# Mutational analysis of a minibinder against a LytR attenuator

The target was the LytR cell envelope-related transcriptional attenuator from *Mumia*.

Target sequence: MSRGLRTFLTMAVLVAVFAGGTWYGVRLLVSDPPGLPEAGADLTCRNRTLESGEQLTAREVRVNVLNASGASGIANRTMINLEARGFQPGEIGNATEDTKVKNVQIVARRPNRVDARLVAAQFKGKKTYQEGTPEGEATVLVIVGDDYKGLRKKAKAPQAMKAKNRVTICVPQATPVDVG

Starting binder sequence: SLLIEMMKKNWKADRRMYKRRMREVKRLMKEVKRRGGMKKPAEKLKKLEKRYQKAEGILNVNKKIIKIMIEIEAN

Modelled complex:
């Protein structure tokens, strides 16, 4: 076989592999990056900066609830009651067996922040506080225990709370926007 | 050679497309993180980033093919 024919065949194979790779590579790139979700669809929160004295409402707080008690269904019922007060629903689940909570434990990145304080104000009895990062898009986690005393009467629980200091909180986007 | 120059030009165009798309994915990933970690968009963006990284691998192979063709032509 001549050297020229062998070189030609080699070059032809390389061109074919290049063309195949180009075709496949362009196919991988065809999908444009997704835009960020539309408001109220997949977008669960936006940062809001509250100045000292500004109010945060229940509708601006998403809450997870975990059951650390022996009773079934208590996390779900607690979430339903919180939703009735305007809180945005997050995740519901069971706490690990090692979790020891008597009444209610409030878990948040900043447990003394206005969002955690507003959620804590919904519950009767003594509450414990823990620094932690709630799963998903919630900023506050509630863990209910075996001695869970329930929520305060809706009329006695605050629907909003003033920030003590300037703070930035990721507030839910699920709140409807009134457009005229 | 004319063929090799055409292949180089095509490769450069594809590389620019890859860079633009990867830059936008990374920008969106930063924005998702800044907004508190939107879970569904974050998962979609990570999957797309991995897909674009595969395209980067193909670009690297095609660059090597061009180099080999230049060496063959030089001999």
């Amino acid at each position: 076989m001549s050297r020229g024919l062998r070189t030609f065949l080699t070059m032809a194979v390389l061109v074919a592999v290049f063309a195949g790779g180009t075709w496949y590579g362009v196919r991988l790139l065809v999908s444009d990056p997704p835009g960020l979700p539309e408001a109220g669809a997949d977008l669960t929160c936006r940062n809001r900066t509250l100045e000292s004295g500004e109010q945060l409402t229940a509708r601006e707080v998403r809450v997870n609830v975990l059951n650390a008690s022996g009773a079934s269904g208590i996390a779900n019922r607690t979430m339903i009651n919180l939703e009735a007060r305007g809180f945005q629903p997050g995740e519901i689940g069971n706490a690990t067996e090692d979790t020891k909570v008597k009444n209610v434990q409030i878990v948040a990145r900043r447990p003394n922040r206005v969002d955690a304080r507003l959620v804590a104000a919904q519950f009767k009895g003594k509450k414990t506080y823990q620094e932690g990062t709630p799963e998903g898009e919630a900023t506050v986690l509630v863990i209910v225990g075996d001695d869970y005393k329930g929520l305060r009467k809706k009329a006695k629980a605050p629907q909003a709370m003033k920030a003590k200091n300037r703070v930035t909180i990721c507030v839910p986007q699920a709140t409807p926007v009134d457009v005229g | 050679s004319l063929l090799i120059e055409m292949m180089k030009k095509n490769w450069k165009a594809d590389r620019r497309m890859y860079k633009r798309r990867m830059r936008e994915v990374k920008r969106l990933m930063k924005e998702v993180k800044r907004r508190g970690g939107m879970k569904k968009p974050a998962e979609k963006l990570k999957k797309l980033e991995k897909r674009y990284q595969k395209a980067e691998g193909i670009l690297n192979v095609n660059k090597k093919i061009i180099k080999i063709m230049i060496e063959i032509e030089a001999n």

All structures were modeled, and every effect on binding is a prediction rather than a measurement.

## 1. Arg51 and Ala55

With alanine in place of Arg51 and glycine in place of Ala55, both in the binder's second helix, predicted binding was reduced. Both original residues had packed against target Leu28, and Arg51 had hydrogen-bonded to target Ser31 and the nearby backbone. The design could not be placed reliably, perhaps because the smaller residues gave up these contacts.

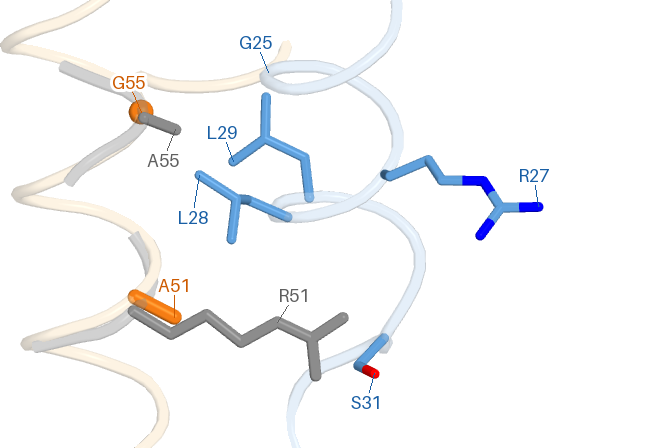
Alanine in place of Arg51 and glycine in place of Ala55, overlaid on the parent pose, with old side chains gray, new ones orange and target residues, including Leu28 and Ser31, blue. These views use one predicted model apiece and draw its polar contacts as dashes; the text goes by what most predictions agree on, which may be fewer bonds.

## 2. Asn10 and Pro41

Threonine in place of Asn10 and tyrosine in place of Pro41 left predicted binding essentially unchanged. Thr10, in the first helix, met target Phe18, while Tyr41, in the second, lay along target Pro34 to Pro37. These added contacts brought no evident advantage, and the parent sequence was retained.

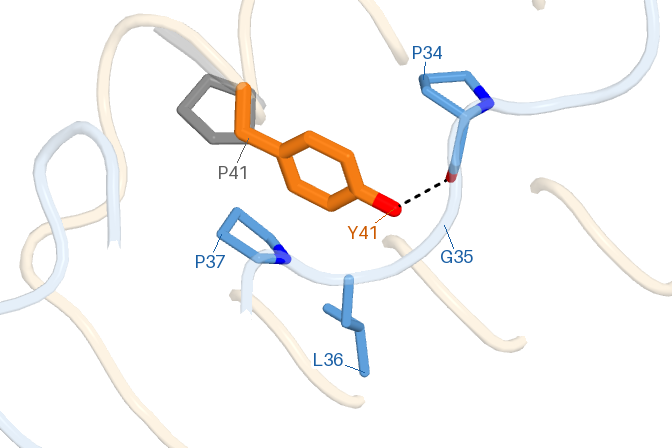
Tyrosine in place of Pro41 beside target Pro34 to Pro37, with the parent overlaid on the new pose.

## 3. Arg21, Arg35 and Leu48

A design with leucine in place of Arg21, glutamate in place of Arg35 and phenylalanine in place of Leu48 ranked far lower. No dependable pose emerged. Losing the salt bridge from the first helix's Arg21 to target Asp32 may have contributed, although the mutations were not separated.

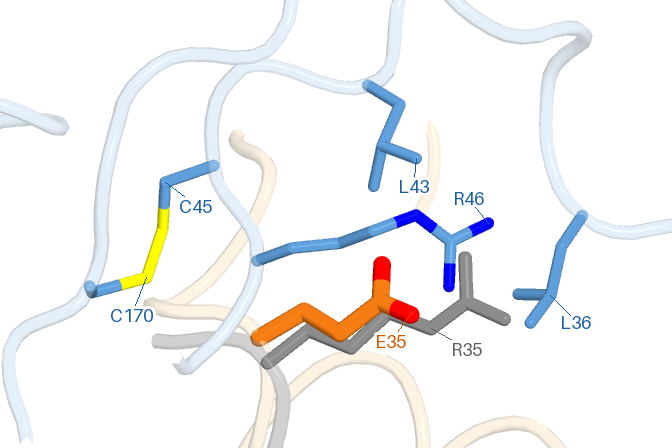
Glutamate in place of Arg35, overlaid on the parent pose near target Leu36 and Leu43.

## 4. Leu28, Arg34 and Ile58

Phenylalanine in place of Leu28, histidine in place of Arg34 and glutamate in place of Ile58 were predicted to diminish binding sharply. Binder Ile58 had rested against Gly21, Tyr24 and Gly25 of the target helix. Burying a charge there would probably be costly, but the new arrangement was uncertain.

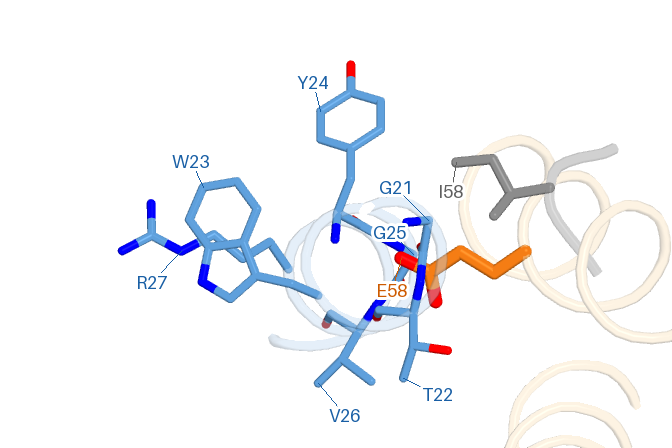
Glutamate in place of Ile58, overlaid on the parent pose near target Gly21, Tyr24 and Gly25.

## 5. Pro41 and Leu48

Combining tyrosine in place of Pro41 with arginine in place of Leu48 gave about the same rank as the parent sequence. In a shifted pose, Tyr41 again followed target Pro34 to Pro37, and Arg48 hydrogen-bonded to the backbone of target Asp32 instead of packing against Pro33. Neither mutation was adopted here.

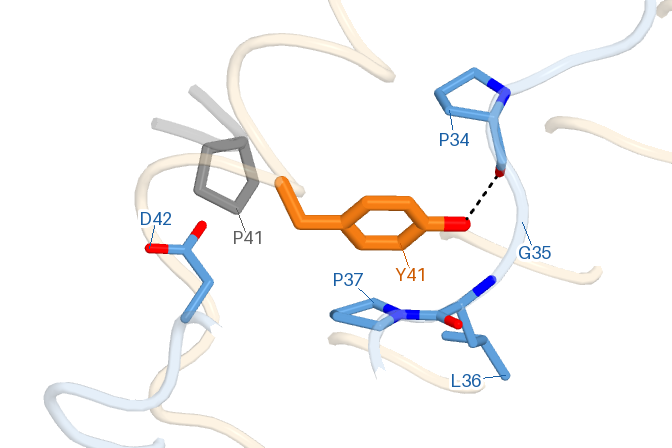
Tyrosine in place of Pro41, with target Pro34 to Pro37 and Asp42.

## 6. Arg35 and Arg51

Predicted binding fell steeply with methionine in place of Arg35 and phenylalanine in place of Arg51. The complex could not be modeled with confidence. A phenyl ring cannot reproduce arginine's hydrogen bonds to the end of the target helix, which offers one possible explanation.

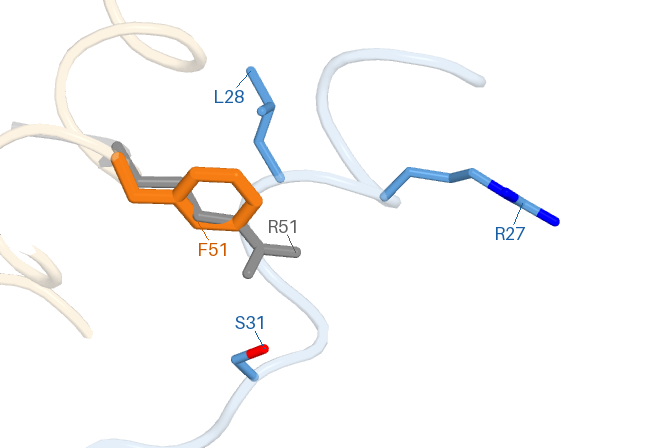
Phenylalanine in place of Arg51, overlaid on the parent pose near target Arg27, Leu28 and Ser31.

## 7. Met38 and Pro41

Serine in place of Met38 and tyrosine in place of Pro41 were expected to enhance affinity, and this design became the parent sequence. In the binder's connecting loop, Met38 had touched target Leu43; Ser38 instead met target Leu66 and hydrogen-bonded to Glu135, which binder Tyr41 also contacted. Binder Glu31 and Arg34 gained hydrogen bonds to target Thr133 and Gln130, respectively. Since earlier Tyr41 designs had shown no gain, the small polar serine, alone or with tyrosine, may have allowed this fit.

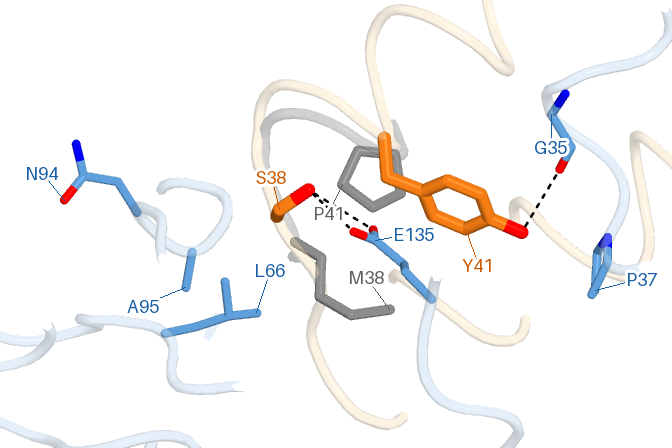
Serine in place of Met38 and tyrosine in place of Pro41 near target Gly35, Leu66 and Glu135, with the parent overlaid on the new pose.

## 8. Leu3 and Arg21

The design carrying proline in place of Leu3 and glutamate in place of Arg21 ranked lower. Arg21's packing and hydrogen bond with target Leu29 disappeared, the pose shifted, and the bonds to target Gln130 and Thr133 were lost. Glutamate may have been repelled by target Asp32, while proline could have frayed the first helix.

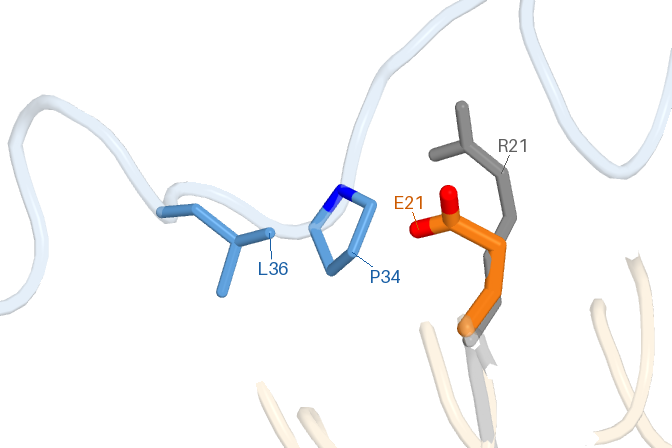
Glutamate in place of Arg21 near target Pro34 and Leu36, with the parent overlaid on the new pose.

## 9. Lys9, Asn10 and Lys54

Predicted binding improved with alanine in place of Lys9, threonine in place of Asn10 and leucine in place of Lys54, and all three were carried forward. Leu54 kept the contact with target Leu28 and added Tyr24, Thr10 packed against target Phe18, and Ala9 made no stable contact. Better nonpolar coverage of the target helix plausibly helped, though no single mutation could be credited.

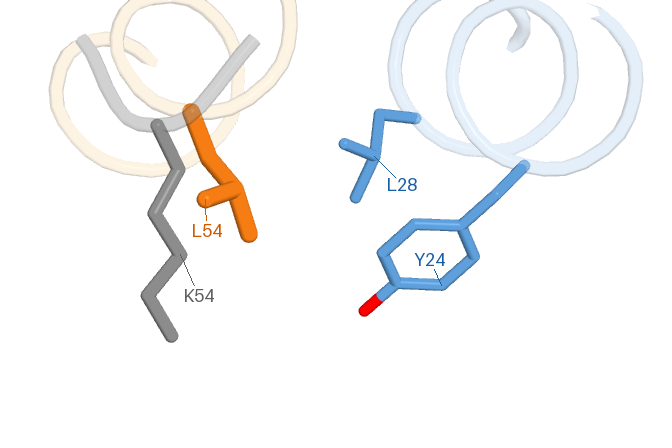
Leucine in place of Lys54 beside target Tyr24 and Leu28.

## 10. Lys44, Leu48 and Val61

Arginine in place of both Lys44 and Leu48, with phenylalanine in place of Val61, was expected to reduce affinity. Phe61 reached target Val17, but Arg44 had no steady partner, and Arg48 only grazed target Asp32 and Pro33. Losing Leu48's packing and binder Glu31's bond to target Thr133 may have outweighed the gains.

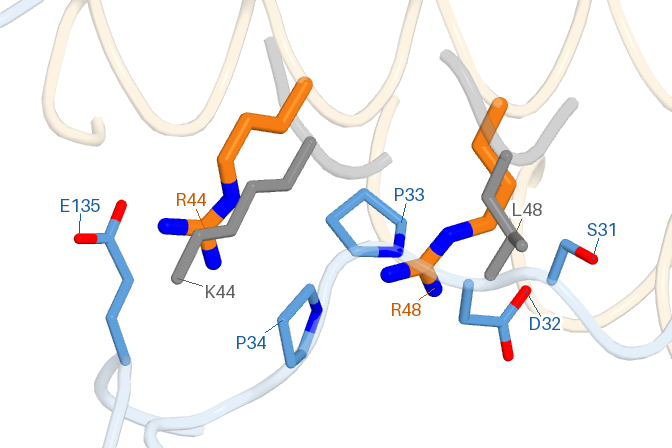
Arginine in place of Leu48 and Lys44, near target Ser31 to Pro34.

## 11. Met7, Trp11 and Gly36

With leucine in place of Met7, methionine in place of Trp11 and threonine in place of Gly36, the design ranked far lower. It had no reliable pose. Met7 and Trp11 had both contacted target Phe18, so that packing may have suffered; threonine might also have crowded or strained the binder's loop.

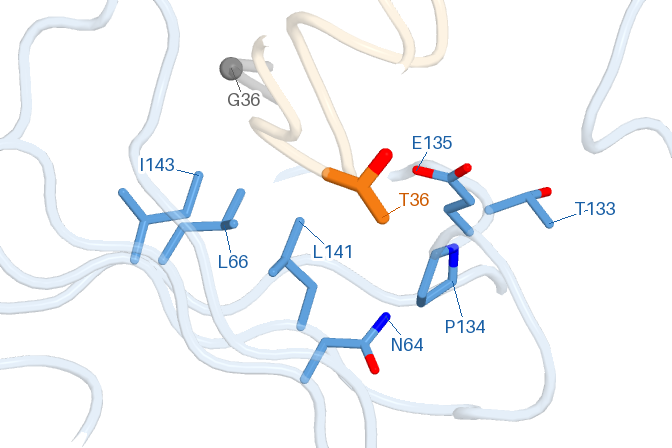
Threonine in place of Gly36, overlaid on the parent pose near target Glu135, Leu141 and Ile143.

## 12. Leu28 and Leu48

Lysine in place of the binder's Leu28 and arginine in place of Leu48 were predicted to boost binding, and both entered the parent sequence. Lys28 gave up contact with target Leu36, whereas Arg48 formed a salt bridge with target Asp32. The earlier Arg48 designs had lacked this bridge and had not improved, suggesting that any benefit depended on the surrounding sequence.

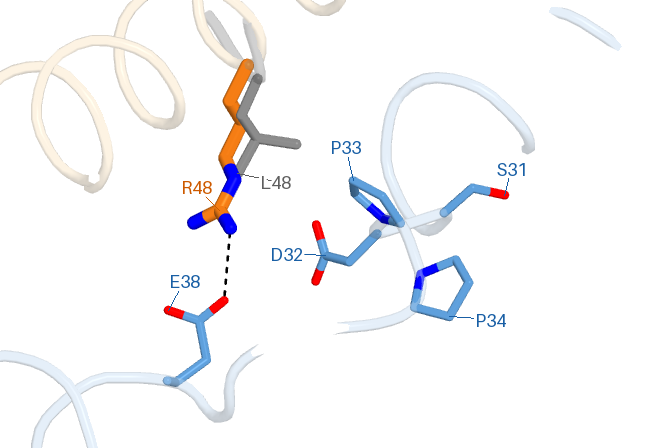
Arginine in place of Leu48 beside target Asp32 and Pro33.

## 13. Arg21, Tyr41 and Ile72

Isoleucine in place of Arg21, arginine in place of Tyr41 and valine in place of Ile72 greatly reduced predicted binding. The original residues had contacted target Leu29, Glu135 and Met11, respectively. Without a trustworthy pose the cause remained open, although isoleucine's side chain could not retain the hydrogen bond to the target backbone.

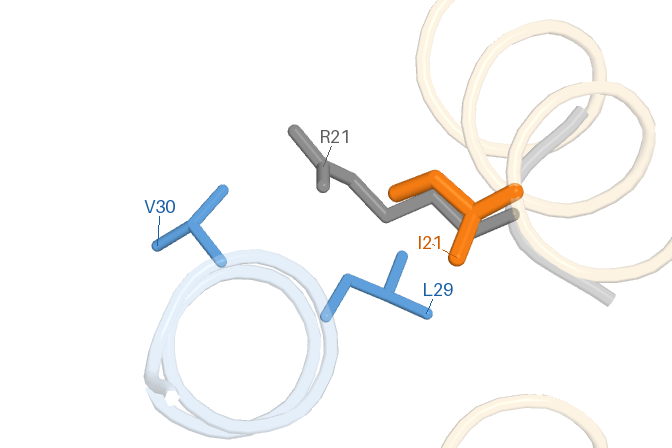
Isoleucine in place of Arg21, overlaid on the parent pose near target Leu29 and Val30.

## 14. Arg15, Tyr41 and Arg48

Tyrosine in place of Arg15, arginine in place of Tyr41 and glutamine in place of Arg48 were expected to reduce affinity markedly. Position 15 stayed off the interface, and Arg41 still touched target Glu135. Neutral Gln48 bonded to the backbone of target Ser31 but lost the Asp32 salt bridge. That loss may have mattered, as may the lost bonds to target Gln130 and Thr133.

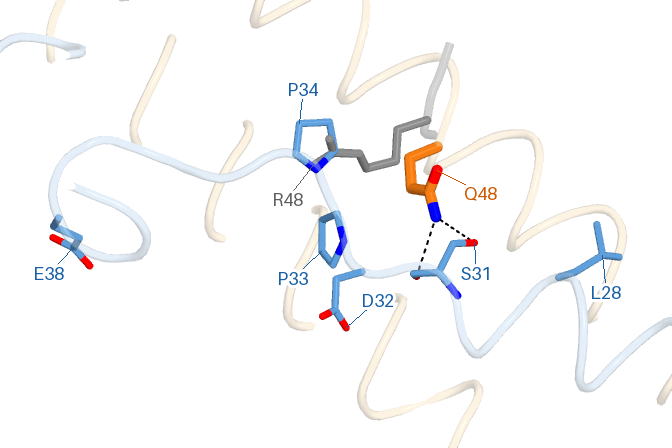
Glutamine in place of Arg48 near target Ser31, Asp32 and Pro33.

## 15. Asp14 and Met69

Asparagine in place of Asp14, paired with alanine in place of Met69, ranked lower. Position 14 remained peripheral. Met69 had spanned target Met11, Leu14 and Val15, whereas alanine reached only Met11, so reduced hydrophobic packing was the likelier cause.

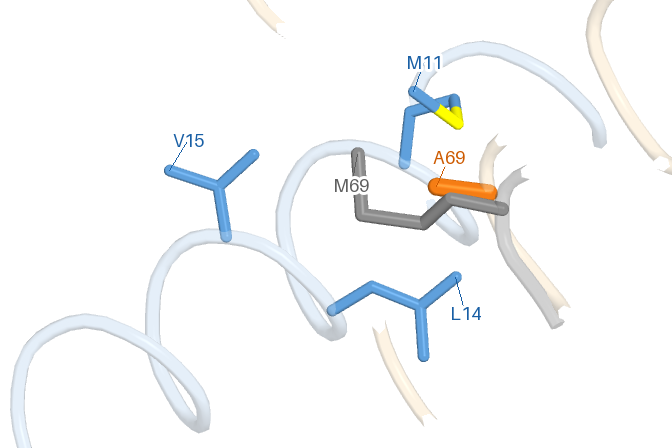
Alanine in place of Met69 beside target Met11, Leu14 and Val15.

## What the predictions favored

Design 12 was the best overall and ranked far above the start. It carried the mutations to Ala9, Thr10, Lys28, Ser38, Tyr41, Arg48 and Leu54.

Final binder sequence: SLLIEMMKATWKADRRMYKRRMREVKRKMKEVKRRGGSKKYAEKLKKREKRYQLAEGILNVNKKIIKIMIEIEAN

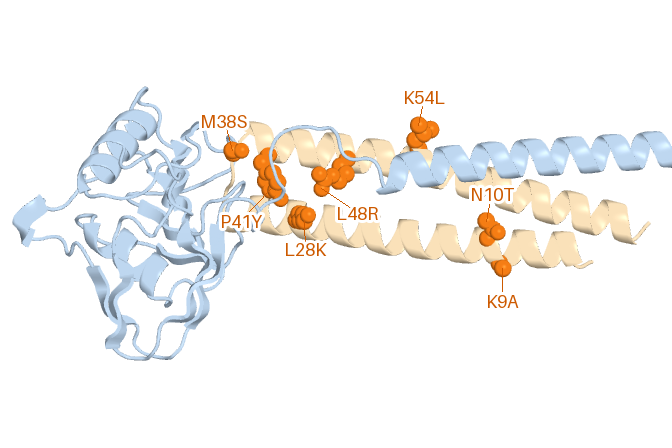
The final complex, with the target pale blue, the binder pale orange and side chains that differ from the start as orange spheres.

Because mutations were always combined, preferences at single positions remain inferences. Along the target helix, the predictions favored largely nonpolar binder side chains: Met7, Thr10, Trp11, Ile65 and Ile66 around target Phe18, Leu54 and Ala55 against target Leu28, Ile58 over the target's glycines, and a long Met69 near target Met11. Binder Asn62 added hydrogen bonds within this patch.

Where that helix ended, they favored binder arginines at 21, 48 and 51, which bonded to the target backbone or paired with target Asp32. Around the binder's loop, they favored small Gly36 and Ser38 with aromatic Tyr41, alongside polar contacts from Glu31, Arg34 and Arg35 to the target's Gln130 to Glu135 segment.

The changes to avoid, judging from lower-ranked designs, were replacing the arginines at 21, 48 or 51, placing a charge at 41 or 58, shortening Met69, and disturbing Gly36 or the packing around target Phe18.